Redesigning a minibinder against a Ktedonobacterales response regulator

The starting design is a 91-residue helical minibinder that lays its first and third helices and its N-terminal loop against a response regulator from Ktedonobacterales, possibly one domain of a larger protein. All structures and effects on binding here are a model's predictions, and nothing has been measured.

Target sequence: MIQQETCSPAQTTSPAFKLIIVVEDDADFGACLIQMIREETPYRAIHAHDAFEALRMTGHFKFDLFLLDYQLPGIDGLDLYDLLRSTEGHENVPALFITASSRLPQKELEKRKLHSLYKPFELDELTRTLRELLEPQEA

Starting binder: QFSLKPYSLKSFAKILKNMGKIYAKKTGESEESVMKDGEDFKKLSKKDLIDVPEKFFKLFQKYRKENGEEEDEEYDKSMKSFLKELKKALQ

Structure prediction before any mutation:
Amino acid sequence: MIQQETCSPAQTTSPAFKLIIVVEDDADFGACLIQMIREETPYRAIHAHDAFEALRMTGHFKFDLFLLDYQLPGIDGLDLYDLLRSTEGHENVPALFITASSRLPQKELEKRKLHSLYKPFELDELTRTLRELLEPQEA
Amino acid sequence: QFSLKPYSLKSFAKILKNMGKIYAKKTGESEESVMKDGEDFKKLSKKDLIDVPEKFFKLFQKYRKENGEEEDEEYDKSMKSFLKELKKALQ
């Protein structure tokens, strides 16, 4: 007998889970990120393979965080960040940039108070950073 | 969780403005040259706004071709799918 895994509700009692969009043109790494988020966090994730797929998805879902590869075909992750935040309901959504490259404009990210991780990164580094961005500090 | 939020005209105008800024940055052109009627996007009718995203699609294709980037059918399909969804949201 073959069972398909079914999606379970988040462990929290809140009515909605946090939803992350992962924008990554590498299908294998994108799938890896989705699996890490699903298995190691209470969050949910959707994979977009390019900037326009991501933009289309903002018309269908409300995202709580943008997880963006900096190097994407056609535009870079920082330009995509600006486009995604132009969509209604996403004006204040935080971003986490990932890259295999030191080409990330660190000074620009620091000015805008944006977070980044360099590949390879540790799993707990990813989950800690996601938690910091998605869970506001309690009073 | 799957509540859909259609694009507003305001979001449309912001998206188009930022696409123009990205194109200007990549080409070295002034934003004024690329966004010739940038402020006018807020004044455009729904019909005009449907046509503007396709104009930017063609500009991006031209830019990529002039800079030697290879054709990417999947990327072009994503762009066309996005434009189709925008048009539906305005109807």
């Amino acid at each position: 007998m073959i069972q398909q895994e079914t999606c379970s509700p988040a462990q929290t009692t809140s009515p909605a889970f946090k939803l992350i969009i992962v924008v990554e043109d590498d299908a294998d790494f994108g799938a890896c990120l989705i699996q890490m988020i699903r298995e190691e966090t209470p969050y949910r994730a959707i994979h977009a393979h390019d900037a326009f797929e991501a933009l289309r998805m903002t018309g269908h879902f409300k995202f709580d965080l943008f997880l963006l590869d900096y190097q994407l075909p056609g535009i870079d992750g920082l330009d995509l960040y600006d486009l995604l935040r132009s969509t209604e309901g996403h004006e204040n959504v935080p971003a986490l940039f990932i890259t295999a490259s030191s080409r990330l404009p660190q000074k620009e990210l620091e000015k805008r108070k944006l977070h980044s991780l360099y590949k390879p990164f540790e799993l707990d580094e990813l989950t800690r950073t996601l938690r910091e961005l998605l869970e506001p500090q309690e009073a | 969780q799957f509540s859909l939020k259609p694009y507003s005209l305001k979001s449309f105008a912001k998206i188009l403005k930022n696409m123009g800024k990205i194109y200007a940055k990549k080409t070295g052109e002034s934003e004024e040259s690329v966004m010739k009627d940038g402020e006018d996007f807020k004044k455009l009718s729904k019909k005009d706004l449907i046509d503007v995203p396709e104009k930017f699609f063609k500009l991006f294709q031209k830019y990529r071709k002039e800079n030697g980037e290879e054709e990417d059918e999947e990327y072009d399909k994503s762009m066309k799918s996005f434009l189709k969804e925008l048009k539906k949201a305005l109807q």

The binder's helix 3 covers target D50, F52 and R56, helix 1 runs along target D79, L83, S86 and T87, and the loop reaches target G59 and H60. Each trial makes replacements in the incumbent, meaning the best design so far, and is judged against it.

Trial 1 combines F2L, Y7A and K26D. Binder F2 has no regular partner, Y7 hydrogen-bonds to target T58 and the L55 backbone, and K26 meets target G74 and I75. According to the prediction, the binder holds the target about as well as before, so the incumbent stays. None of the new residues keeps a lasting contact, but the binder sits differently, which may mask the loss.

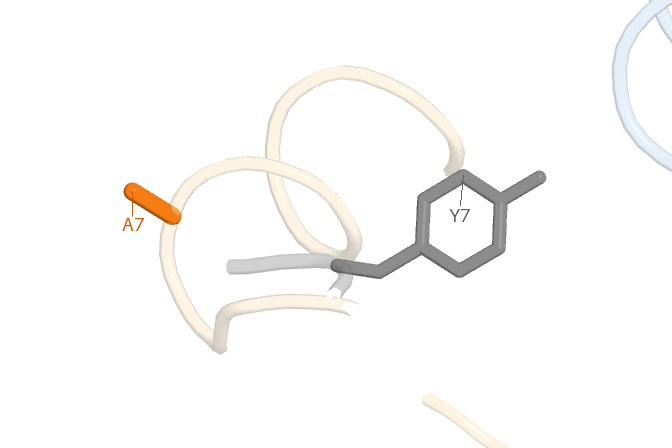
Y7A, with the old binder laid onto the new pose, the old side chain gray and the new one orange; target residues, blue in these close-ups, are too distant to appear. In every panel, a dashed line is a polar contact in that particular model; a bond that most other predictions lack is treated as absent in the text.

Trial 2 makes F12Y, K14L and Y75I. Binder F12 has no steady contact, K14 rests on target S86, and Y75 lies against target D50, F52 and P73. This sequence is predicted to bind more tightly and becomes the incumbent. Y12 stays uninvolved, L14 and I75 keep the old partners, and binder S11 gains a hydrogen bond to target E88. Aliphatic side chains may fit these spots better, though the trial cannot divide the credit.

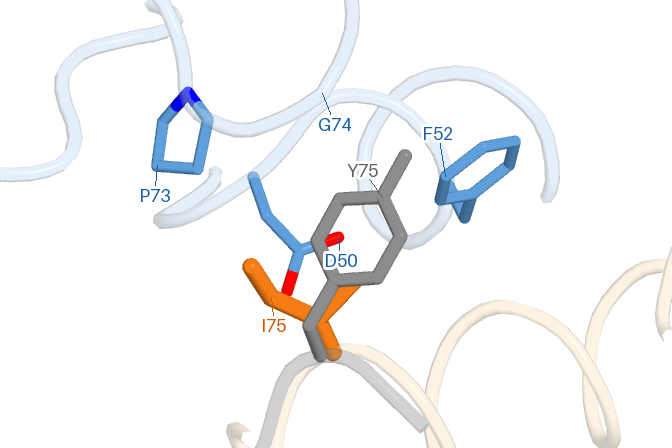
Y75I beside target D50, F52, P73 and G74.

Trial 3 is E85Q, in helix 3. The glutamate forms a salt bridge with target R56 and a hydrogen bond with H60. Modelled binding moves downward, and the replacement is dropped. Q85 only grazes R56. Since glutamine is nearly the same size, the missing negative charge is the likely cause.

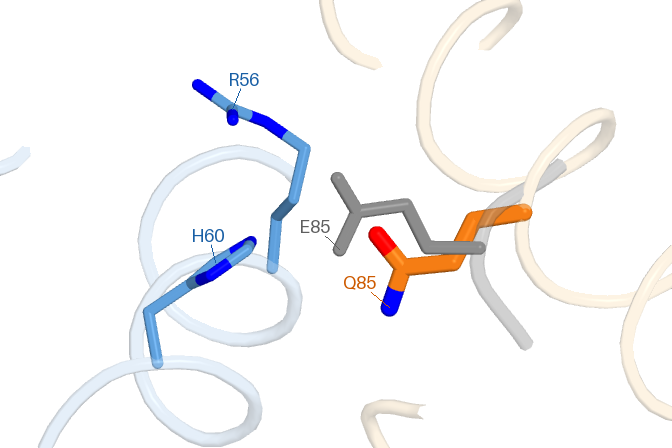
E85Q with target R56 and H60.

Trial 4 pairs S11H with F82Q. Binder S11 hydrogen-bonds to target E88 and the S86 backbone, while F82 sits against target F52, L55 and R56. The predicted change in binding is a large decrease, so neither is kept. The model cannot place this binder with confidence. Histidine may crowd the serine's site, or glutamine may be too polar for the hydrophobic patch.

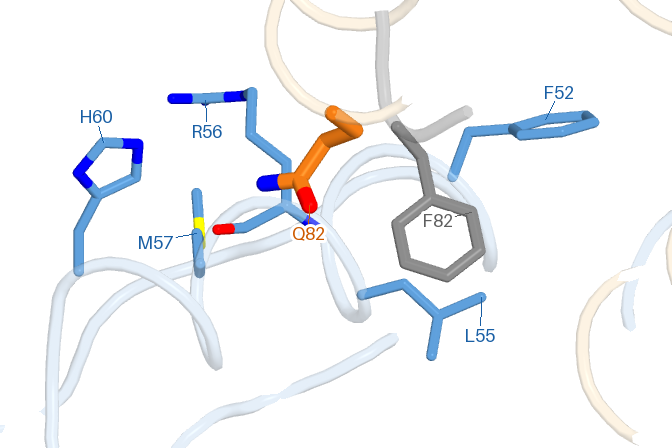
F82Q among target F52, L55, R56, M57 and H60.

Trial 5 tries S11Q, N18S and M79I. Besides the S11 bonds just described, binder N18 hydrogen-bonds to target S86 and M79 touches target F52. The computed association is far weaker, and the incumbent stands. Again no reliable pose emerges. This trial and the previous one both enlarge position 11, hinting at limited room there, but neither isolates it.

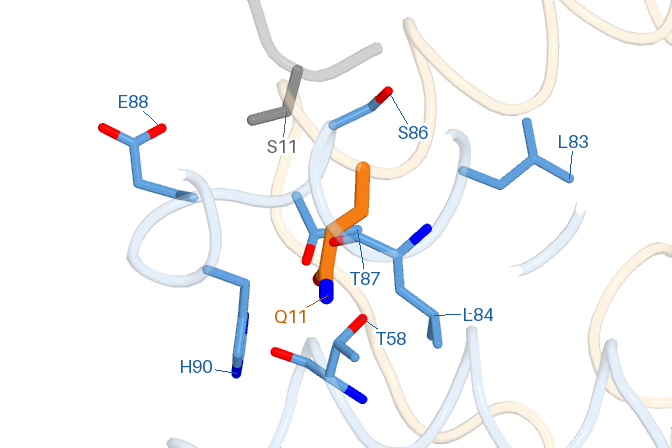
S11Q laid onto the earlier design's pose, near target S86, T87 and E88.

Trial 6 swaps two helix 3 residues with M79F and F82M. Both touch target F52, and F82 also reaches target L55 and R56. The prediction has the binder holding the target better, and both replacements carry forward. The partners stay the same, although binder S11 loses its added bond to target E88. Plausibly the ring suits F52 better from position 79, while flexible methionine adapts to the neighboring surface.

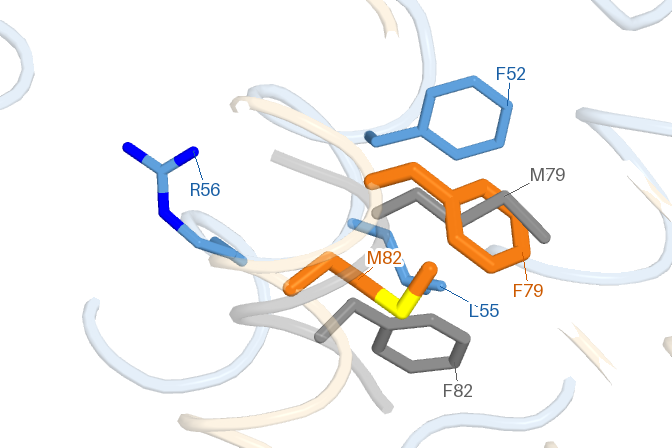
M79F and F82M against target F52, L55 and R56.

Trial 7 makes L4F, Y7E and E69F. Binder L4 has no persistent contact here, Y7 bonds to the backbone of target L55 and R56 and touches G59 and T87, and E69 meets target P73 and the G74 backbone. The sequence is expected to bind far more loosely and is discarded. F4 and E7 find no partners, F69 keeps only P73, and binder P6 leaves target G59 and H60. Removing Y7 was tolerated in trial 1, in another pose, so the trouble may be the added charge near target E88 or the other replacements.

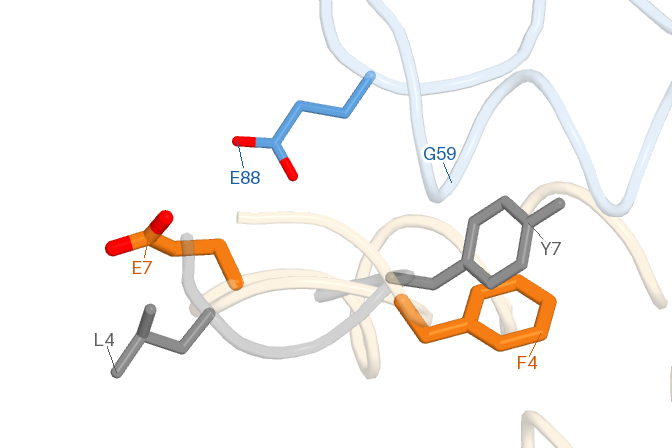
Y7E and L4F, with the old binder laid onto the new pose, near target G59 and E88.

Trial 8 restores the original tyrosine with I75Y. The isoleucine contacts target D50, F52 and P73. Per the model, binding goes down, so isoleucine stays. Tyrosine keeps those partners and adds a hydrogen bond to the P73 backbone, but binder K26 loses its salt bridges to target D76 and D79, and binder F60 leaves target G74. The larger ring probably displaces its neighbors, costing more than the new bond returns.

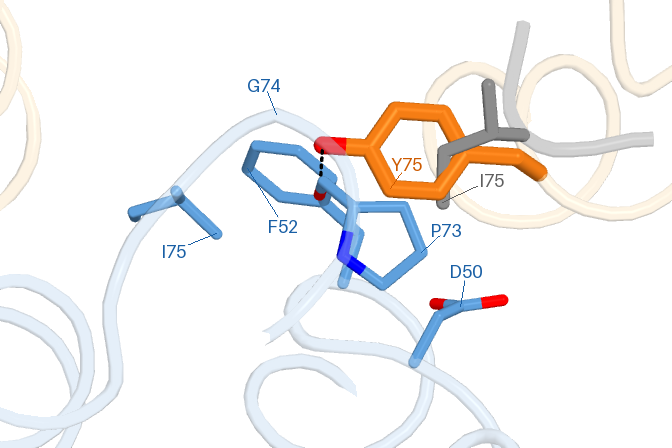
I75Y with target D50, F52, P73, G74 and I75.

Trial 9 is Q1N, at a terminus with no steady target contact in the incumbent. Predicted binding shows essentially no change, and the replacement is not adopted. Asparagine is equally uninvolved, which presumably explains the result.

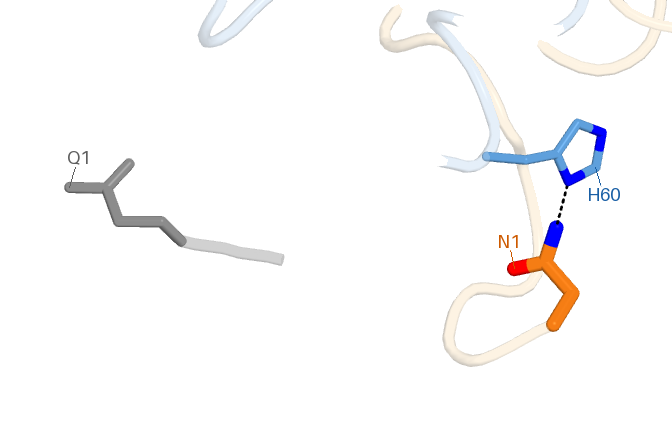
Q1N, with the old binder laid onto the new pose, near target H60.

Trial 10 combines L14G, E69R and F79A. Binder L14 touches target S86, E69 meets target P73 and G74, and F79 lies on target F52. The modelled association weakens greatly, and all are rejected. The pose shifts, G14 hardly reaches S86, A79 still touches F52, and R69 pairs with target D25 instead. Binder N18 also loses its bond to S86. Reduced packing and a helix-destabilizing glycine could both contribute.

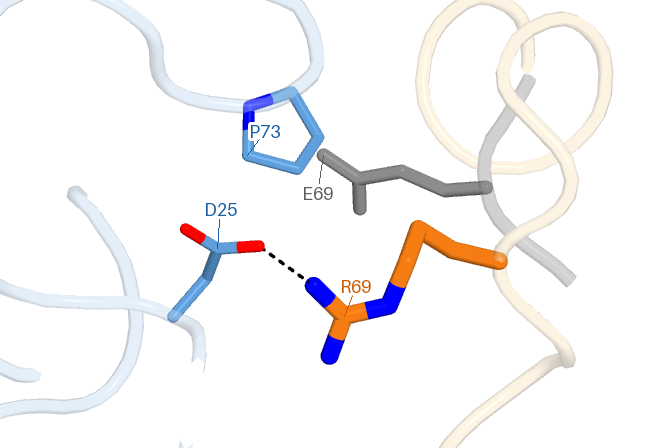
E69R, with the old binder laid onto the new pose, near target D25 and P73.

Trial 11 pairs L4A with I15Q. Binder L4 lacks a regular partner, whereas I15 nestles against target L55, S86 and T87. According to the prediction, the binder becomes much worse at holding the target, so the incumbent remains. A4 makes no lasting contact, and Q15 keeps L55 and hydrogen-bonds to T87, but binder P6 and Y7 lose packing. A polar amide in a partly hydrophobic site is the likelier culprit, though it is not tested alone.

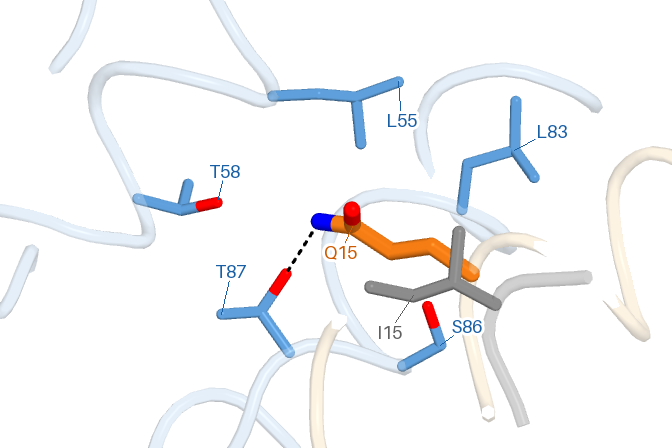
I15Q among target L55, T58, L83, S86 and T87.

Trial 12 is F79Q alone, replacing the ring that lies on target F52. This sequence is predicted to bind far more loosely and is set aside. Glutamine still touches F52, but the pose shifts and binder P6 and Y7 lose contacts. F52 apparently needs a hydrophobic partner here, as both methionine and phenylalanine are.

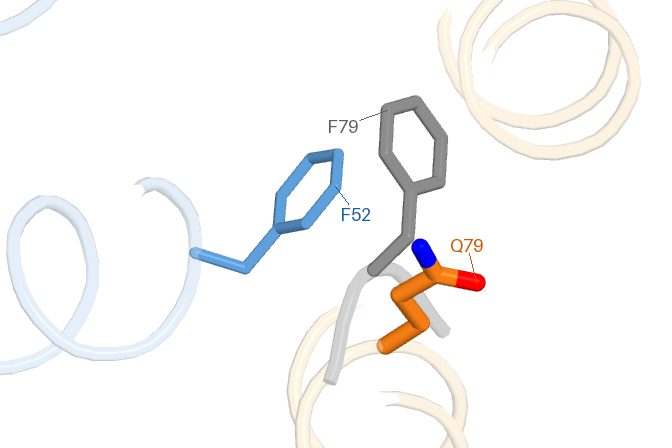
F79Q against target F52.

Trial 13 is E74Q, at a helix 3 position with no steady target contact. Modelled binding moves upward, and this becomes the incumbent. Q74 just brushes target D50, and binder F60 gains contact with target P73. Removing a negative charge near D50 may relieve repulsion, since the new contacts alone explain little.

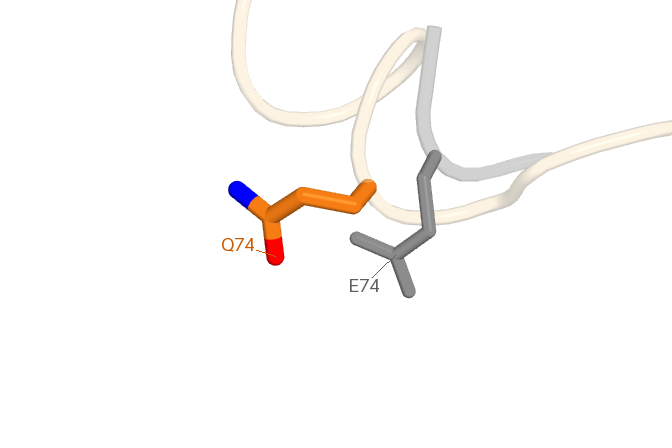
E74Q, with no target residue close enough to be drawn.

Trial 14 makes L14K, F57L and M82F. Binder L14 touches target S86, F57 in helix 2 touches target F52, and M82 meets target F52, L55 and R56. The predicted change is a large decrease, and none is kept. K14 and F82 retain their partners, but L57 no longer reaches F52, and the N-terminal loop loses contacts despite gains along helix 1. A gap beside F52 is one explanation, and crowding from phenylalanines at both 79 and 82 is another.

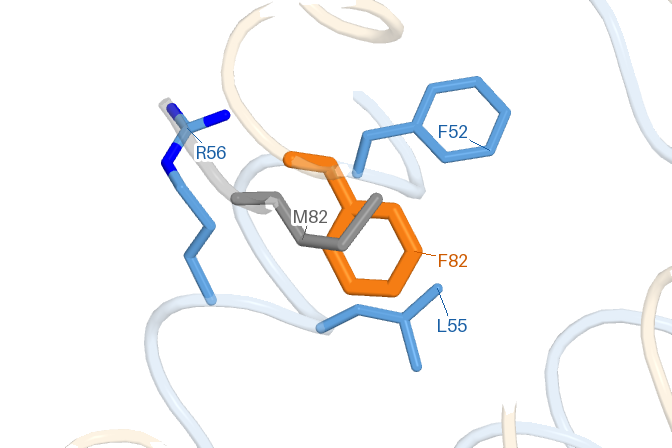
M82F with target F52, L55 and R56.

Trial 15 tries P6T, F57L and F60A. Binder P6 rests on target G59 and H60, F57 on target F52, and F60 on target F52, P73, G74 and I75. The computed association is much weaker, so the incumbent holds. No dependable pose is found. Losing both helix 2 rings probably uncovers F52, although the proline may matter too.

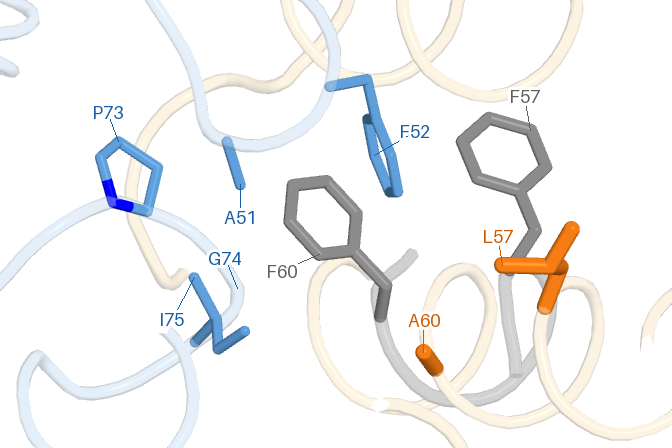
F60A and F57L laid onto the earlier design's pose, near target A51, F52, P73, G74 and I75.

Trial 16 repeats F79Q, now alongside Q74, again replacing a ring that contacts target F52. The prediction makes the binder far worse at holding the target, and phenylalanine stays. Q79 still touches F52, but binder I75 loses it and binder K26 loses its salt bridge to target D76. The repeat supports a need for hydrophobic packing at position 79.

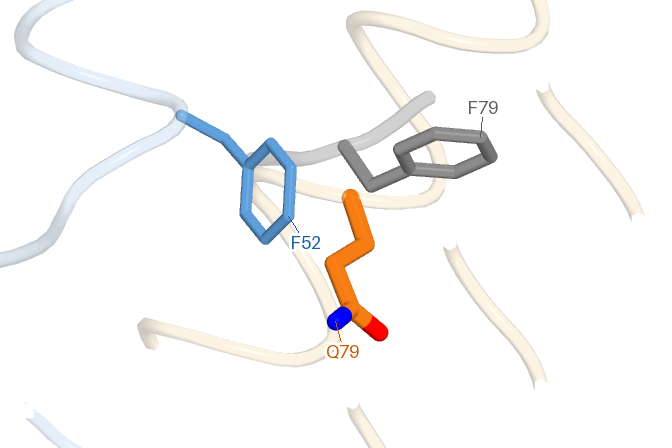
F79Q beside target F52.

The best design overall comes from trial 13. It carries F12Y, K14L, E74Q, Y75I, M79F and F82M, and its predicted binding is far better than the start's, with a confidently modelled interface.

Final binder: QFSLKPYSLKSYALILKNMGKIYAKKTGESEESVMKDGEDFKKLSKKDLIDVPEKFFKLFQKYRKENGEEEDEQIDKSFKSMLKELKKALQ

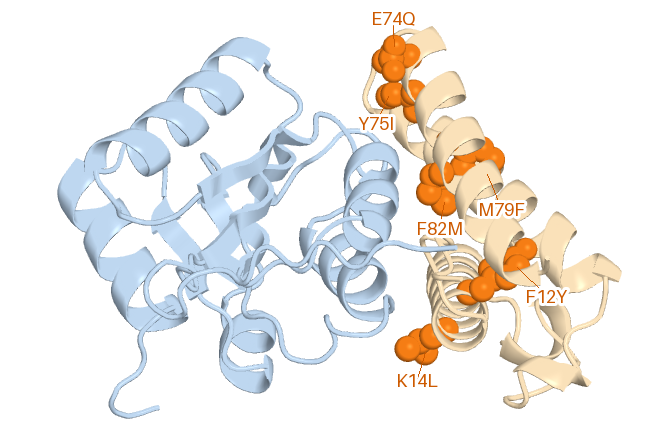
The whole final complex, with the target pale blue, the binder pale orange and side chains that differ from the start as orange spheres.

The predictions favor a hydrophobic enclosure around target F52, built from binder F56, F57, F60, I75, F79 and M82. Single replacements support isoleucine over tyrosine at 75 and phenylalanine over glutamine at 79. Around that core, they favor a negative charge at binder 85 for target R56 and a neutral side chain at 74 near target D50. Binder K25 and K26 complement target D79 and D76, though neither is tested alone.

Evidence from combined replacements more tentatively favors a small serine at 11, hydrophobic residues at 14 and 15, asparagine at 18 for target S86, and P6 and Y7 beside target G59. The changes to avoid are shrinking the side chains around F52, making them polar, or trading good packing for an extra hydrogen bond or salt bridge.